# A minibinder for dissimilatory sulfite reductase subunit gamma

An arginine near the end of a short helix puts a positive charge at one edge of this site, which also takes in two neighboring helices and their adjoining loops. The target is the gamma subunit of dissimilatory-type sulfite reductase from Thermodesulfobacteriota, and the binder is a helical protein of 77 residues.

Target sequence: MEAFTIGNEVAEFSGDGYLLKPELWTEEMAQQIASHVGIANLSENHWVVIHYVRGYWDKNRTSPLISQVSRSTRFRLDQLQALFPMGLARGACRIAGLPKPDGCV

Starting binder: QKLSEEMMEDIFEMMRMLMDYLSGGGEPGPDVEEAKEQILSFMKSEENFLQLKEYFMKNEEKREVFLSFLKYLKENQ

Predicted starting complex, target first:
Amino acid sequence: MEAFTIGNEVAEFSGDGYLLKPELWTEEMAQQIASHVGIANLSENHWVVIHYVRGYWDKNRTSPLISQVSRSTRFRLDQLQALFPMGLARGACRIAGLPKPDGCV
Amino acid sequence: QKLSEEMMEDIFEMMRMLMDYLSGGGEPGPDVEEAKEQILSFMKSEENFLQLKEYFMKNEEKREVFLSFLKYLKENQ
Repeated sequence: MEAFTIGNEVAEFSGDGYLLKPELWTEEMAQQIASHVGIANLSENHWVVIHYVRGYWDKNRTSPLISQVSRSTRFRLDQLQALFPMGLARGACRIAGLPKPDGCV
Repeated sequence: QKLSEEMMEDIFEMMRMLMDYLSGGGEPGPDVEEAKEQILSFMKSEENFLQLKEYFMKNEEKREVFLSFLKYLKENQ
């Protein structure tokens, strides 16, 4: 289990790299997670996707399908792959501080 | 694990996106594999598979995309 210090709090992550307490998420933490997984700087386009998936989870308590992300953000699959080369599950959802998608282990 | 019509349409759109991307010469990557795995997870249940099959077979375009996806799976197993 890996931990990061954000301000005066310690955020803990699962062995798979997902934030254990989604309520502790901040945009500063998102940038730290992004740097850890290989995205040096989150661009405006990255933030569009991150906020969409987090908002979706907040409402539905599940991750969106890739088709739902593409339709809502208006990014094509190739654009999404360029933004998150490690995939939406291990990229966007992880950076957004969400539980592991699909629940499959 | 009932599938709503809206969900079945979103699954179809995902299939279409995947098949369009691959037929256009797109390289496989994590999101291609995620899309494939998401579709397959909905099809693991025999009940869900029959619902999706019925839904996709109603429409010529949906039918063609569905059959193309199945052929892709067979050829890339």

Every structure and outcome here reflects a model's prediction of the interface, not a laboratory measurement.

At the start, binder helix 1 runs past target Ser67, Arg71 and Leu77, while helix 2 meets target Leu65, Ile66 and the stretch from Met86 to Ala89. Each trial makes one or more replacements in the template, meaning the best design so far, and is compared with it.

## 1. Y55F

Binder Tyr55, in helix 3, has no steady contact with the target, and the replacement removes only its hydroxyl. The Y55F variant is predicted to bind worse. The model no longer places the binder with confidence, which the interface contacts do not explain. Tyr55 stays.

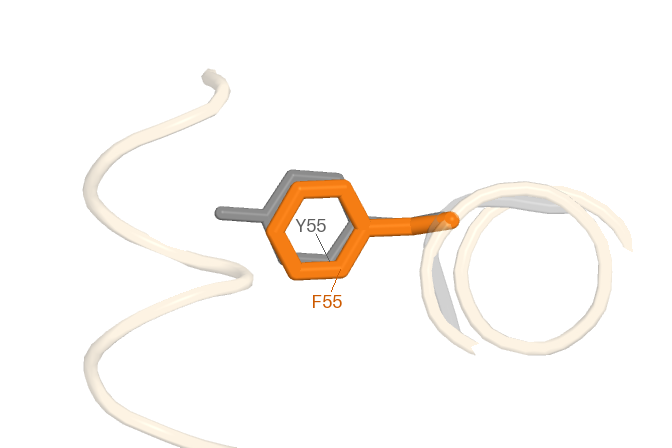
Y55F overlaid on the template's pose, with the old side chain gray and the new one orange; target residues, blue in these close-ups, are too distant to be drawn. Only one of the repeated predictions is pictured each time, with dashes for its possible hydrogen bonds; the discussion ignores those that don't recur across predictions.

## 2. D10V

Binder Asp10, in helix 1, forms a salt bridge with target Arg71, a hydrogen bond to Gln68 and a backbone hydrogen bond with Ser67. In silico, the D10V variant's affinity declines relative to the template, and no reliable pose emerges. Valine cannot pair with the arginine, which is a plausible cause. Asp10 is kept.

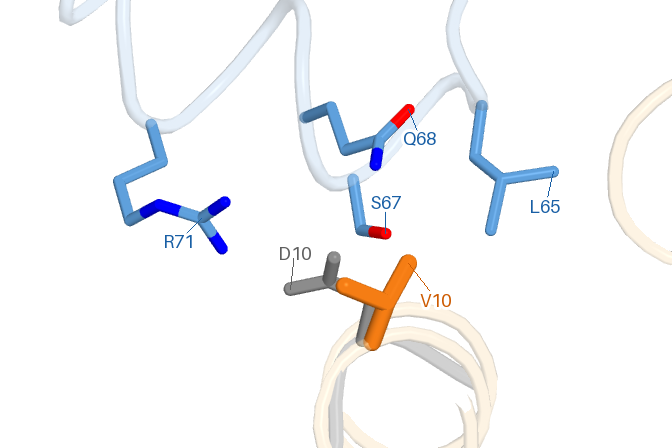
D10V overlaid on the template's pose, beside target Leu65, Ser67, Gln68 and Arg71.

## 3. E13A

Binder Glu13, a turn further along helix 1, also forms a salt bridge with target Arg71. The prediction marks E13A as probably a neutral change. Alanine only grazes target Ser67, so this salt bridge seems dispensable, perhaps because binder Asp10 can still answer the arginine's charge. The template is unchanged.

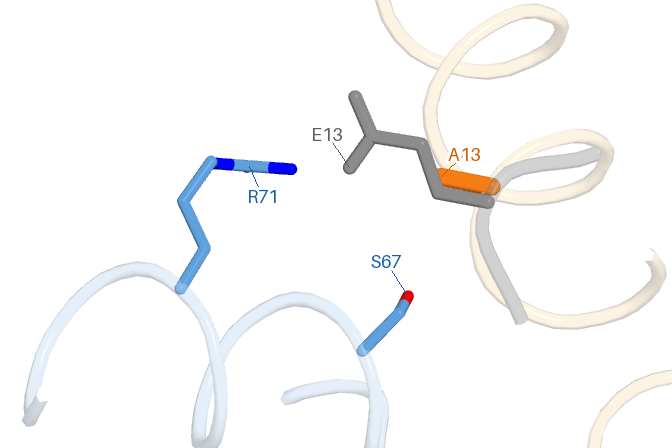
E13A with target Ser67 and Arg71.

## 4. M7L

Binder Met7, early in helix 1, lightly brushes target Leu65. Once M7L is introduced, the predicted interaction stays about as strong. The binder adopts a different pose, however, with Leu7 against target Gln81. A similar outcome from another placement may mean that the starting pose is not firmly set. M7L is not carried forward.

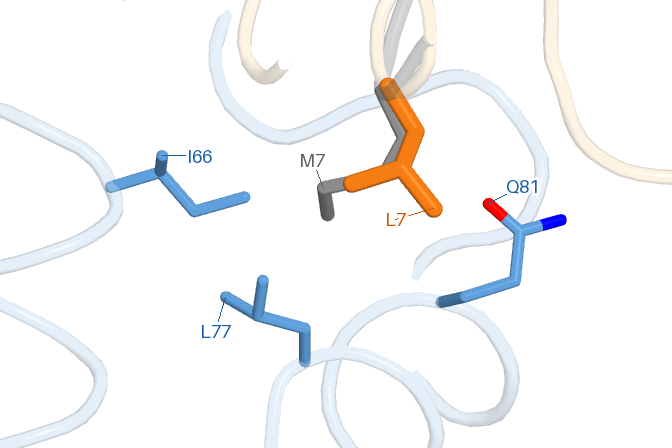
M7L with target Ile66, Leu77 and Gln81, the old binder laid onto the new pose.

## 5. K74E

Binder Lys74, in helix 4, makes no lasting target contact, and this replacement reverses its charge. The K74E variant is expected to bind about equally well. Glu74 is also clear of the target, which probably explains the indifference. Lys74 stays.

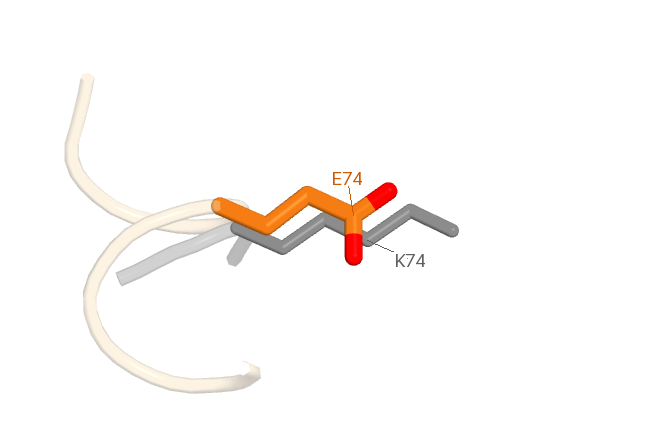
K74E, with no target residue near enough to be drawn.

## 6. D10G+G29Q+Q38V

Binder Asp10 bonds with target Ser67, Gln68 and Arg71. Binder Gly29 lies in a loop without steady target contact, and Gln38, in helix 2, rests on target Leu65. Computed affinity falls below the template's, and the variant has no dependable pose. Losing the aspartate may again matter, but the effects of the three replacements cannot be separated. None is kept.

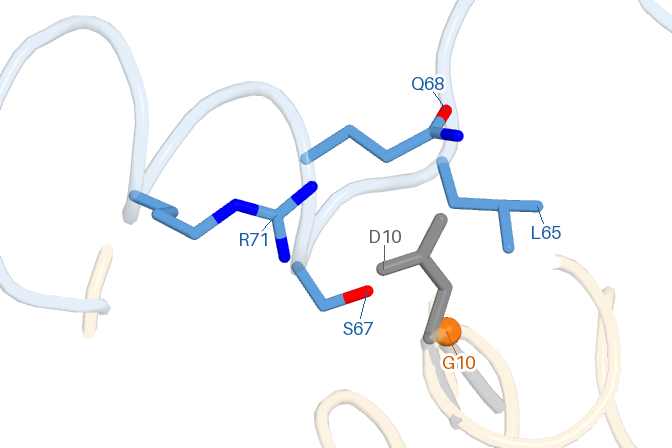
D10G overlaid on the template's pose, near target Leu65, Ser67, Gln68 and Arg71.

## 7. E13D+M17L+Y21R

All three positions are in binder helix 1. Glu13 pairs with target Arg71, Met17 lies against target Ser67 and Leu77, and Tyr21 touches that leucine while hydrogen bonding to target Gln81. The model rates the combination as probably a worse binder and cannot settle on a placement. Since position 13 tolerates alanine, suspicion falls on the altered packing around target Leu77, though no replacement is tested alone. The template stands.

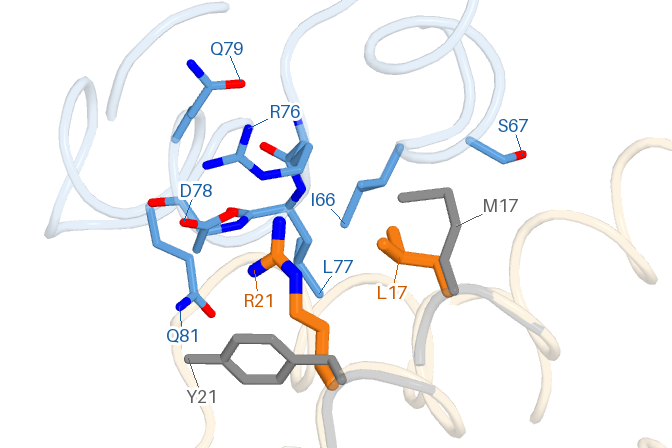
M17L and Y21R overlaid on the template's pose, near target Ser67, Leu77, Asp78 and Gln81.

## 8. M14V+D31L+A35L

Binder Met14, in helix 1, covers target Leu65 and Ser67. In helix 2, Asp31 touches target Gln81 and Gly87 and hydrogen bonds to the Leu88 backbone, while Ala35 just reaches target Ile66. With these replacements, the predicted interaction strengthens greatly.

Val14 keeps the methionine's partners, and Leu31 lies against target Leu77 and Gln81. Leu35 now presses on target Ile66, as does binder Gln38. The likely gain is nonpolar surface on a hydrophobic patch previously faced by a charge and a methyl group, although this trial cannot divide the credit. The variant becomes the template.

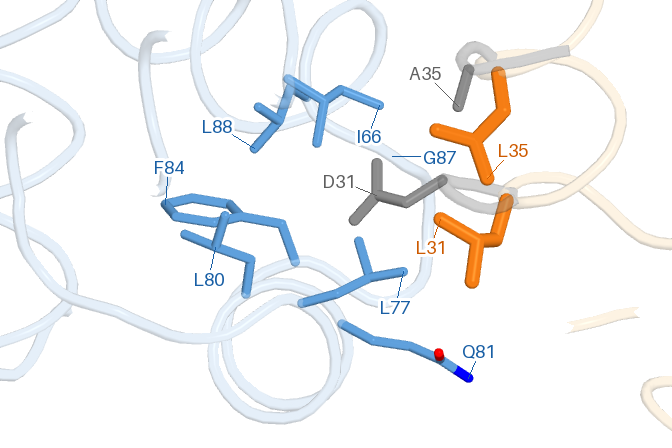
D31L and A35L with target Ile66, Leu77, Leu80, Gln81 and Leu88.

## 9. M17A+E34L+Q38N

Binder Met17 contacts target Ser67 and Leu77. Binder Glu34, in helix 2, lies along target Ile66 and Gly87 to Ala89, hydrogen bonding to the backbone of Leu88 and Ala89. Binder Gln38 touches target Leu65 and Ile66 and bonds to the latter's backbone. The variant is predicted to bind far worse, with no trustworthy pose. Alanine offers less packing, leucine has no hydrogen-bonding side chain, and asparagine has less reach, so any of them could contribute. All are discarded.

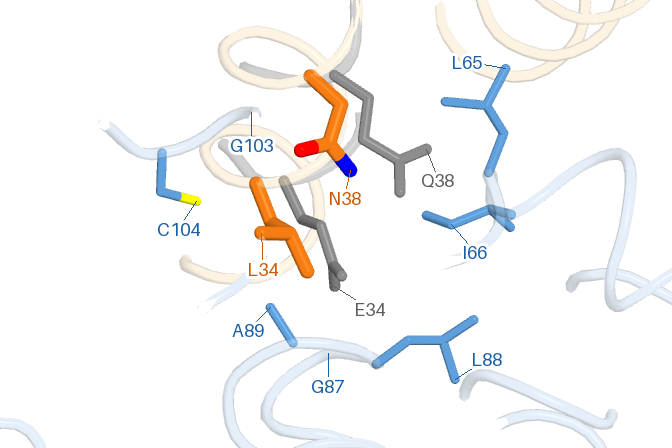
E34L and Q38N overlaid on the template's pose, near target Leu65, Ile66, Gly87, Leu88 and Ala89.

## 10. Q38N

Here binder Gln38 alone is shortened, at the spot where it meets target Leu65 and bonds to the Ile66 backbone. In silico, affinity declines relative to the template. Asn38 still touches Leu65 but loses Ile66 and the hydrogen bond, while binder Val14 picks up a contact with Ile66. The amide apparently needs glutamine's extra methylene to reach the backbone. Gln38 stays.

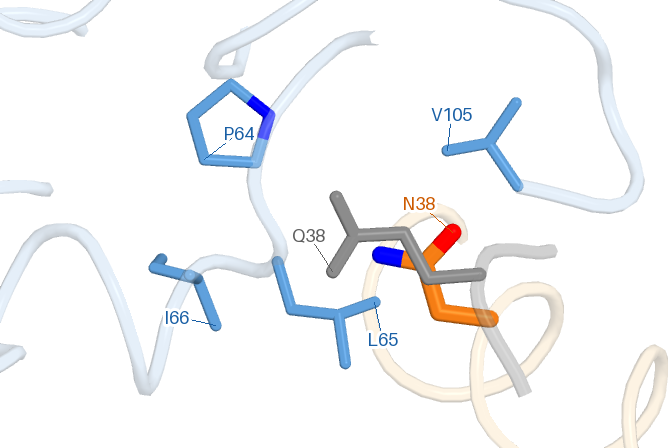
Q38N with target Pro64, Leu65, Ile66 and Val105.

## 11. L31K

Binder Leu31 sits against target Leu77 and Gln81. The prediction marks L31K as probably a much worse binder. Lysine keeps only the Gln81 contact, and neighboring binder Pro30 loses its hold on target Met86. A charged group is probably costly to bury among the nonpolar side chains here. The template keeps Leu31.

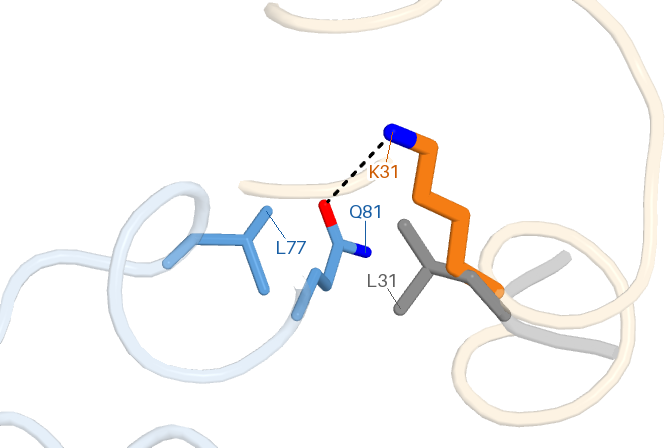
L31K with target Leu77 and Gln81.

## 12. E34Q+E37R+Q38E

In binder helix 2, Glu34 bonds to the backbone of target Leu88 and Ala89, Glu37 has no steady partner on the target, and Gln38 bonds to the target Ile66 backbone. Once these replacements are introduced, the modelled interaction weakens sharply and the pose becomes uncertain. Gln34 lacks the charge that suits backbone NH groups, and Glu38 lacks the amide's hydrogen bond donor. Either could matter, and Arg37 cannot be ruled out. None is carried forward.

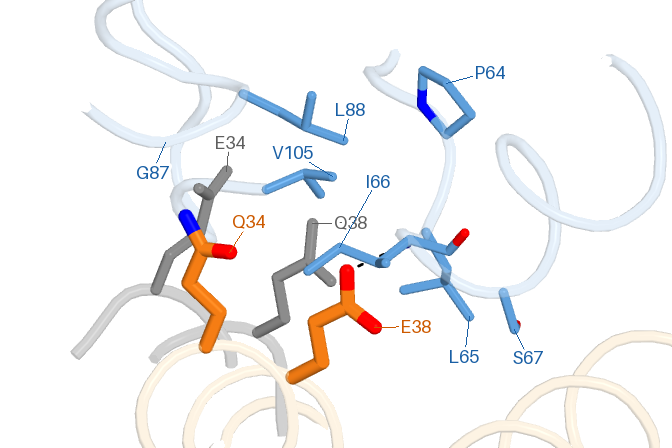
E34Q and Q38E with target Leu65, Ile66, Gly87 and Leu88.

## 13. Q38Y

An aromatic ring replaces binder Gln38, which touches target Leu65 and bonds to the Ile66 backbone. The Q38Y variant is expected to bind worse. Tyr38 contacts target Leu65 and Val105 but makes no such bond. Helix 1 contacts also shift: binder Asp10 gives up its hydrogen bonds with target Ser67 and Gln68 and touches Leu65, while binder Glu13 and Tyr21 reach target Ser67 and Asp78, respectively. The added packing seems not to repay the lost bond at position 38, and Gln38 stays.

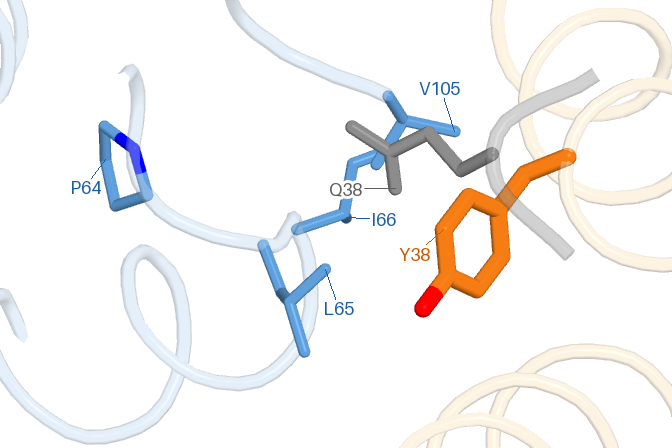
Q38Y with target Pro64, Leu65, Ile66 and Val105.

## 14. V14M

Binder Val14 contacts target Leu65 and Ser67, and this replacement restores the starting residue. Computed affinity improves over the template. Met14 rests on target Leu65, binder Glu13 gains a contact with target Ser67, and binder Tyr21 gains one with target Asp78. Binder Asp10 loses its hydrogen bonds with target Ser67 and Gln68, so these appear to be optional.

The longer, flexible methionine may seat helix 1 better, and it is also a better helix former than valine. The result suggests that the gain in trial 8 comes from D31L, A35L or both. This variant becomes the template.

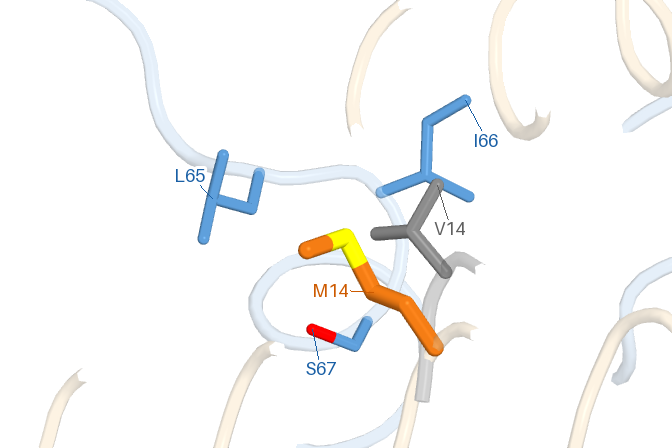
V14M with target Leu65, Ile66 and Ser67.

## 15. L31W

In the current template, binder Leu31 sits in a pocket formed by target Ile66, Leu77, Leu80, Gln81, Gly87 and Leu88. The model rates L31W as probably a better binder. Tryptophan keeps all these partners, adds target Phe84 and hydrogen bonds to its backbone. Nearby, binder Glu34 trades target Ile66 for Gly87, and binder Leu35 loses touch with target Leu77.

The indole probably fills the pocket more completely, with its NH supplying a polar bond without a buried charge. L31W joins the template.

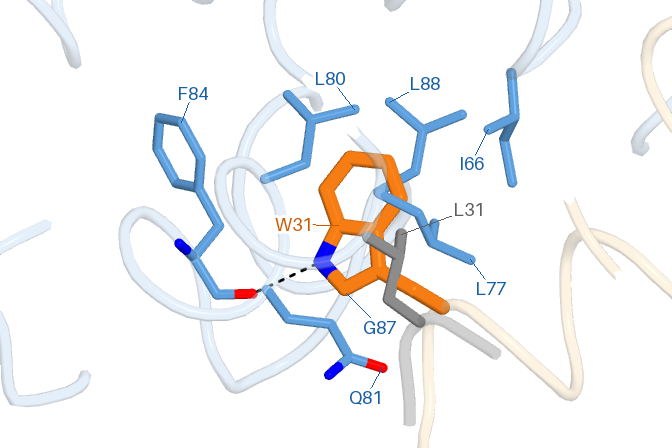
L31W with target Ile66, Leu77, Leu80, Gln81, Phe84, Gly87 and Leu88.

## 16. R63K

Binder Arg63, in helix 4, has no consistent contact with the target. Once R63K is introduced, the predicted interaction persists essentially unaltered. Lysine keeps the charge and likewise stays off the interface, so little effect would be expected. The template retains Arg63.

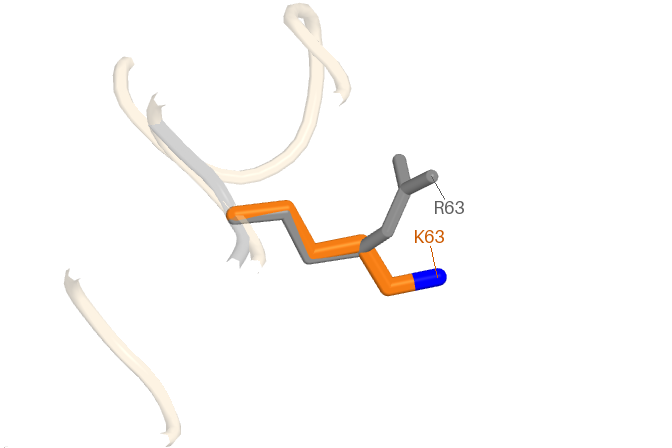
R63K, with no target residue close enough to appear.

## 17. Q38W

Binder Gln38 now hydrogen bonds to the backbone of both target Pro64 and Ile66, and lies against Leu65 and Ile66. The Q38W variant is predicted to bind far worse. Trp38 touches target Leu65 and Cys104, and binder Asp10 gains a contact with Leu65, but the backbone bonds from position 38 are gone. As with asparagine and tyrosine, the likely problem is that the side chain cannot put an amide where glutamine does. Gln38 is kept.

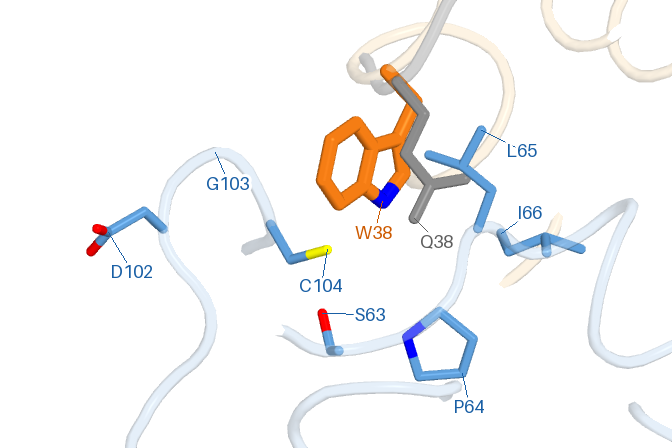
Q38W with target Pro64, Leu65, Ile66 and Cys104.

## 18. Y72F

Binder Tyr72, in helix 4, does not steadily touch the target. In silico, the Y72F variant's affinity is on par with the template's. Phe72 makes no steady contact either, so the hydroxyl appears unimportant to the interface. The template is unchanged.

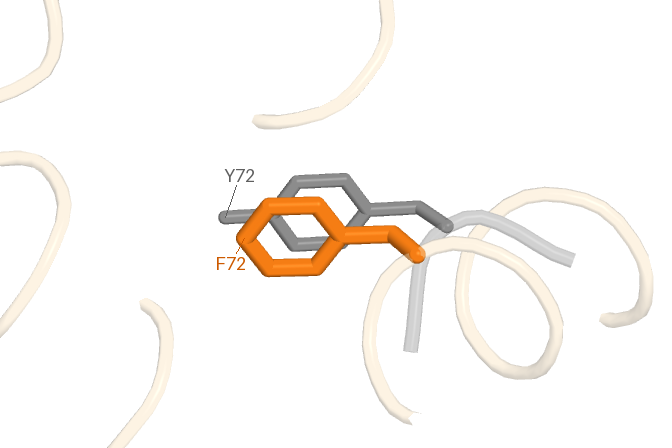
Y72F, with no target residue within drawing range.

## The resulting design

The best design is the variant from trial 15, which differs from the start by D31W+A35L. It is predicted to bind far better than the starting binder, and its interface is modelled with confidence.

Final binder: QKLSEEMMEDIFEMMRMLMDYLSGGGEPGPWVEELKEQILSFMKSEENFLQLKEYFMKNEEKREVFLSFLKYLKENQ

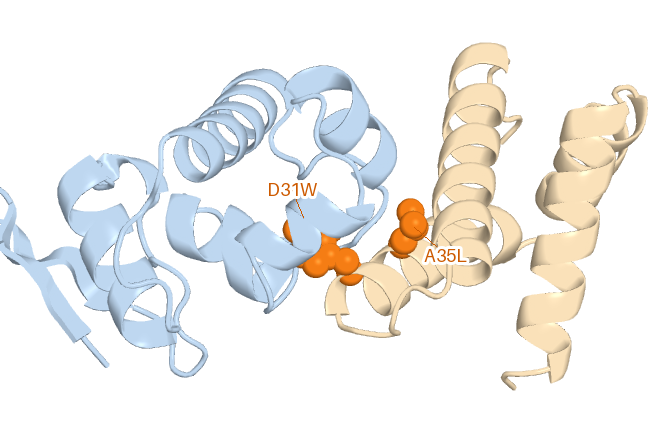
The whole final complex, with the target pale blue, the binder pale orange and the side chains that differ from the start as orange spheres.

## What this target wants from a binder

The predictions favor a large hydrophobic side chain at binder position 31, in the pocket lined by target Ile66, Leu77, Leu80, Phe84 and Leu88. Tryptophan does best among those tried, and it also bonds to the Phe84 backbone. Binder Leu35 extends the nonpolar surface over target Ile66, though its separate contribution is untested.

Beside the pocket, the predictions favor polar groups that reach the target's backbone. Binder Gln38 bonds to target Pro64 and Ile66, and both shorter and aromatic replacements lower predicted affinity. Binder Glu34 bonds to target Leu88 and Ala89 and looks worth keeping, although it is only ever replaced in combination.

Along binder helix 1, the model prefers methionine to valine at position 14, against target Leu65. It also favors Asp10 opposite target Arg71, whereas Glu13 seems expendable in the starting design. Binder Met17 and Tyr21 cover target Leu77, and the combinations that alter them fare worse.

The main things to avoid, by these predictions, are a charge at position 31 and the loss of Gln38 or Asp10. The replacements tried in helix 4 make little difference, but Y55F cautions that a binder residue can matter without touching the target.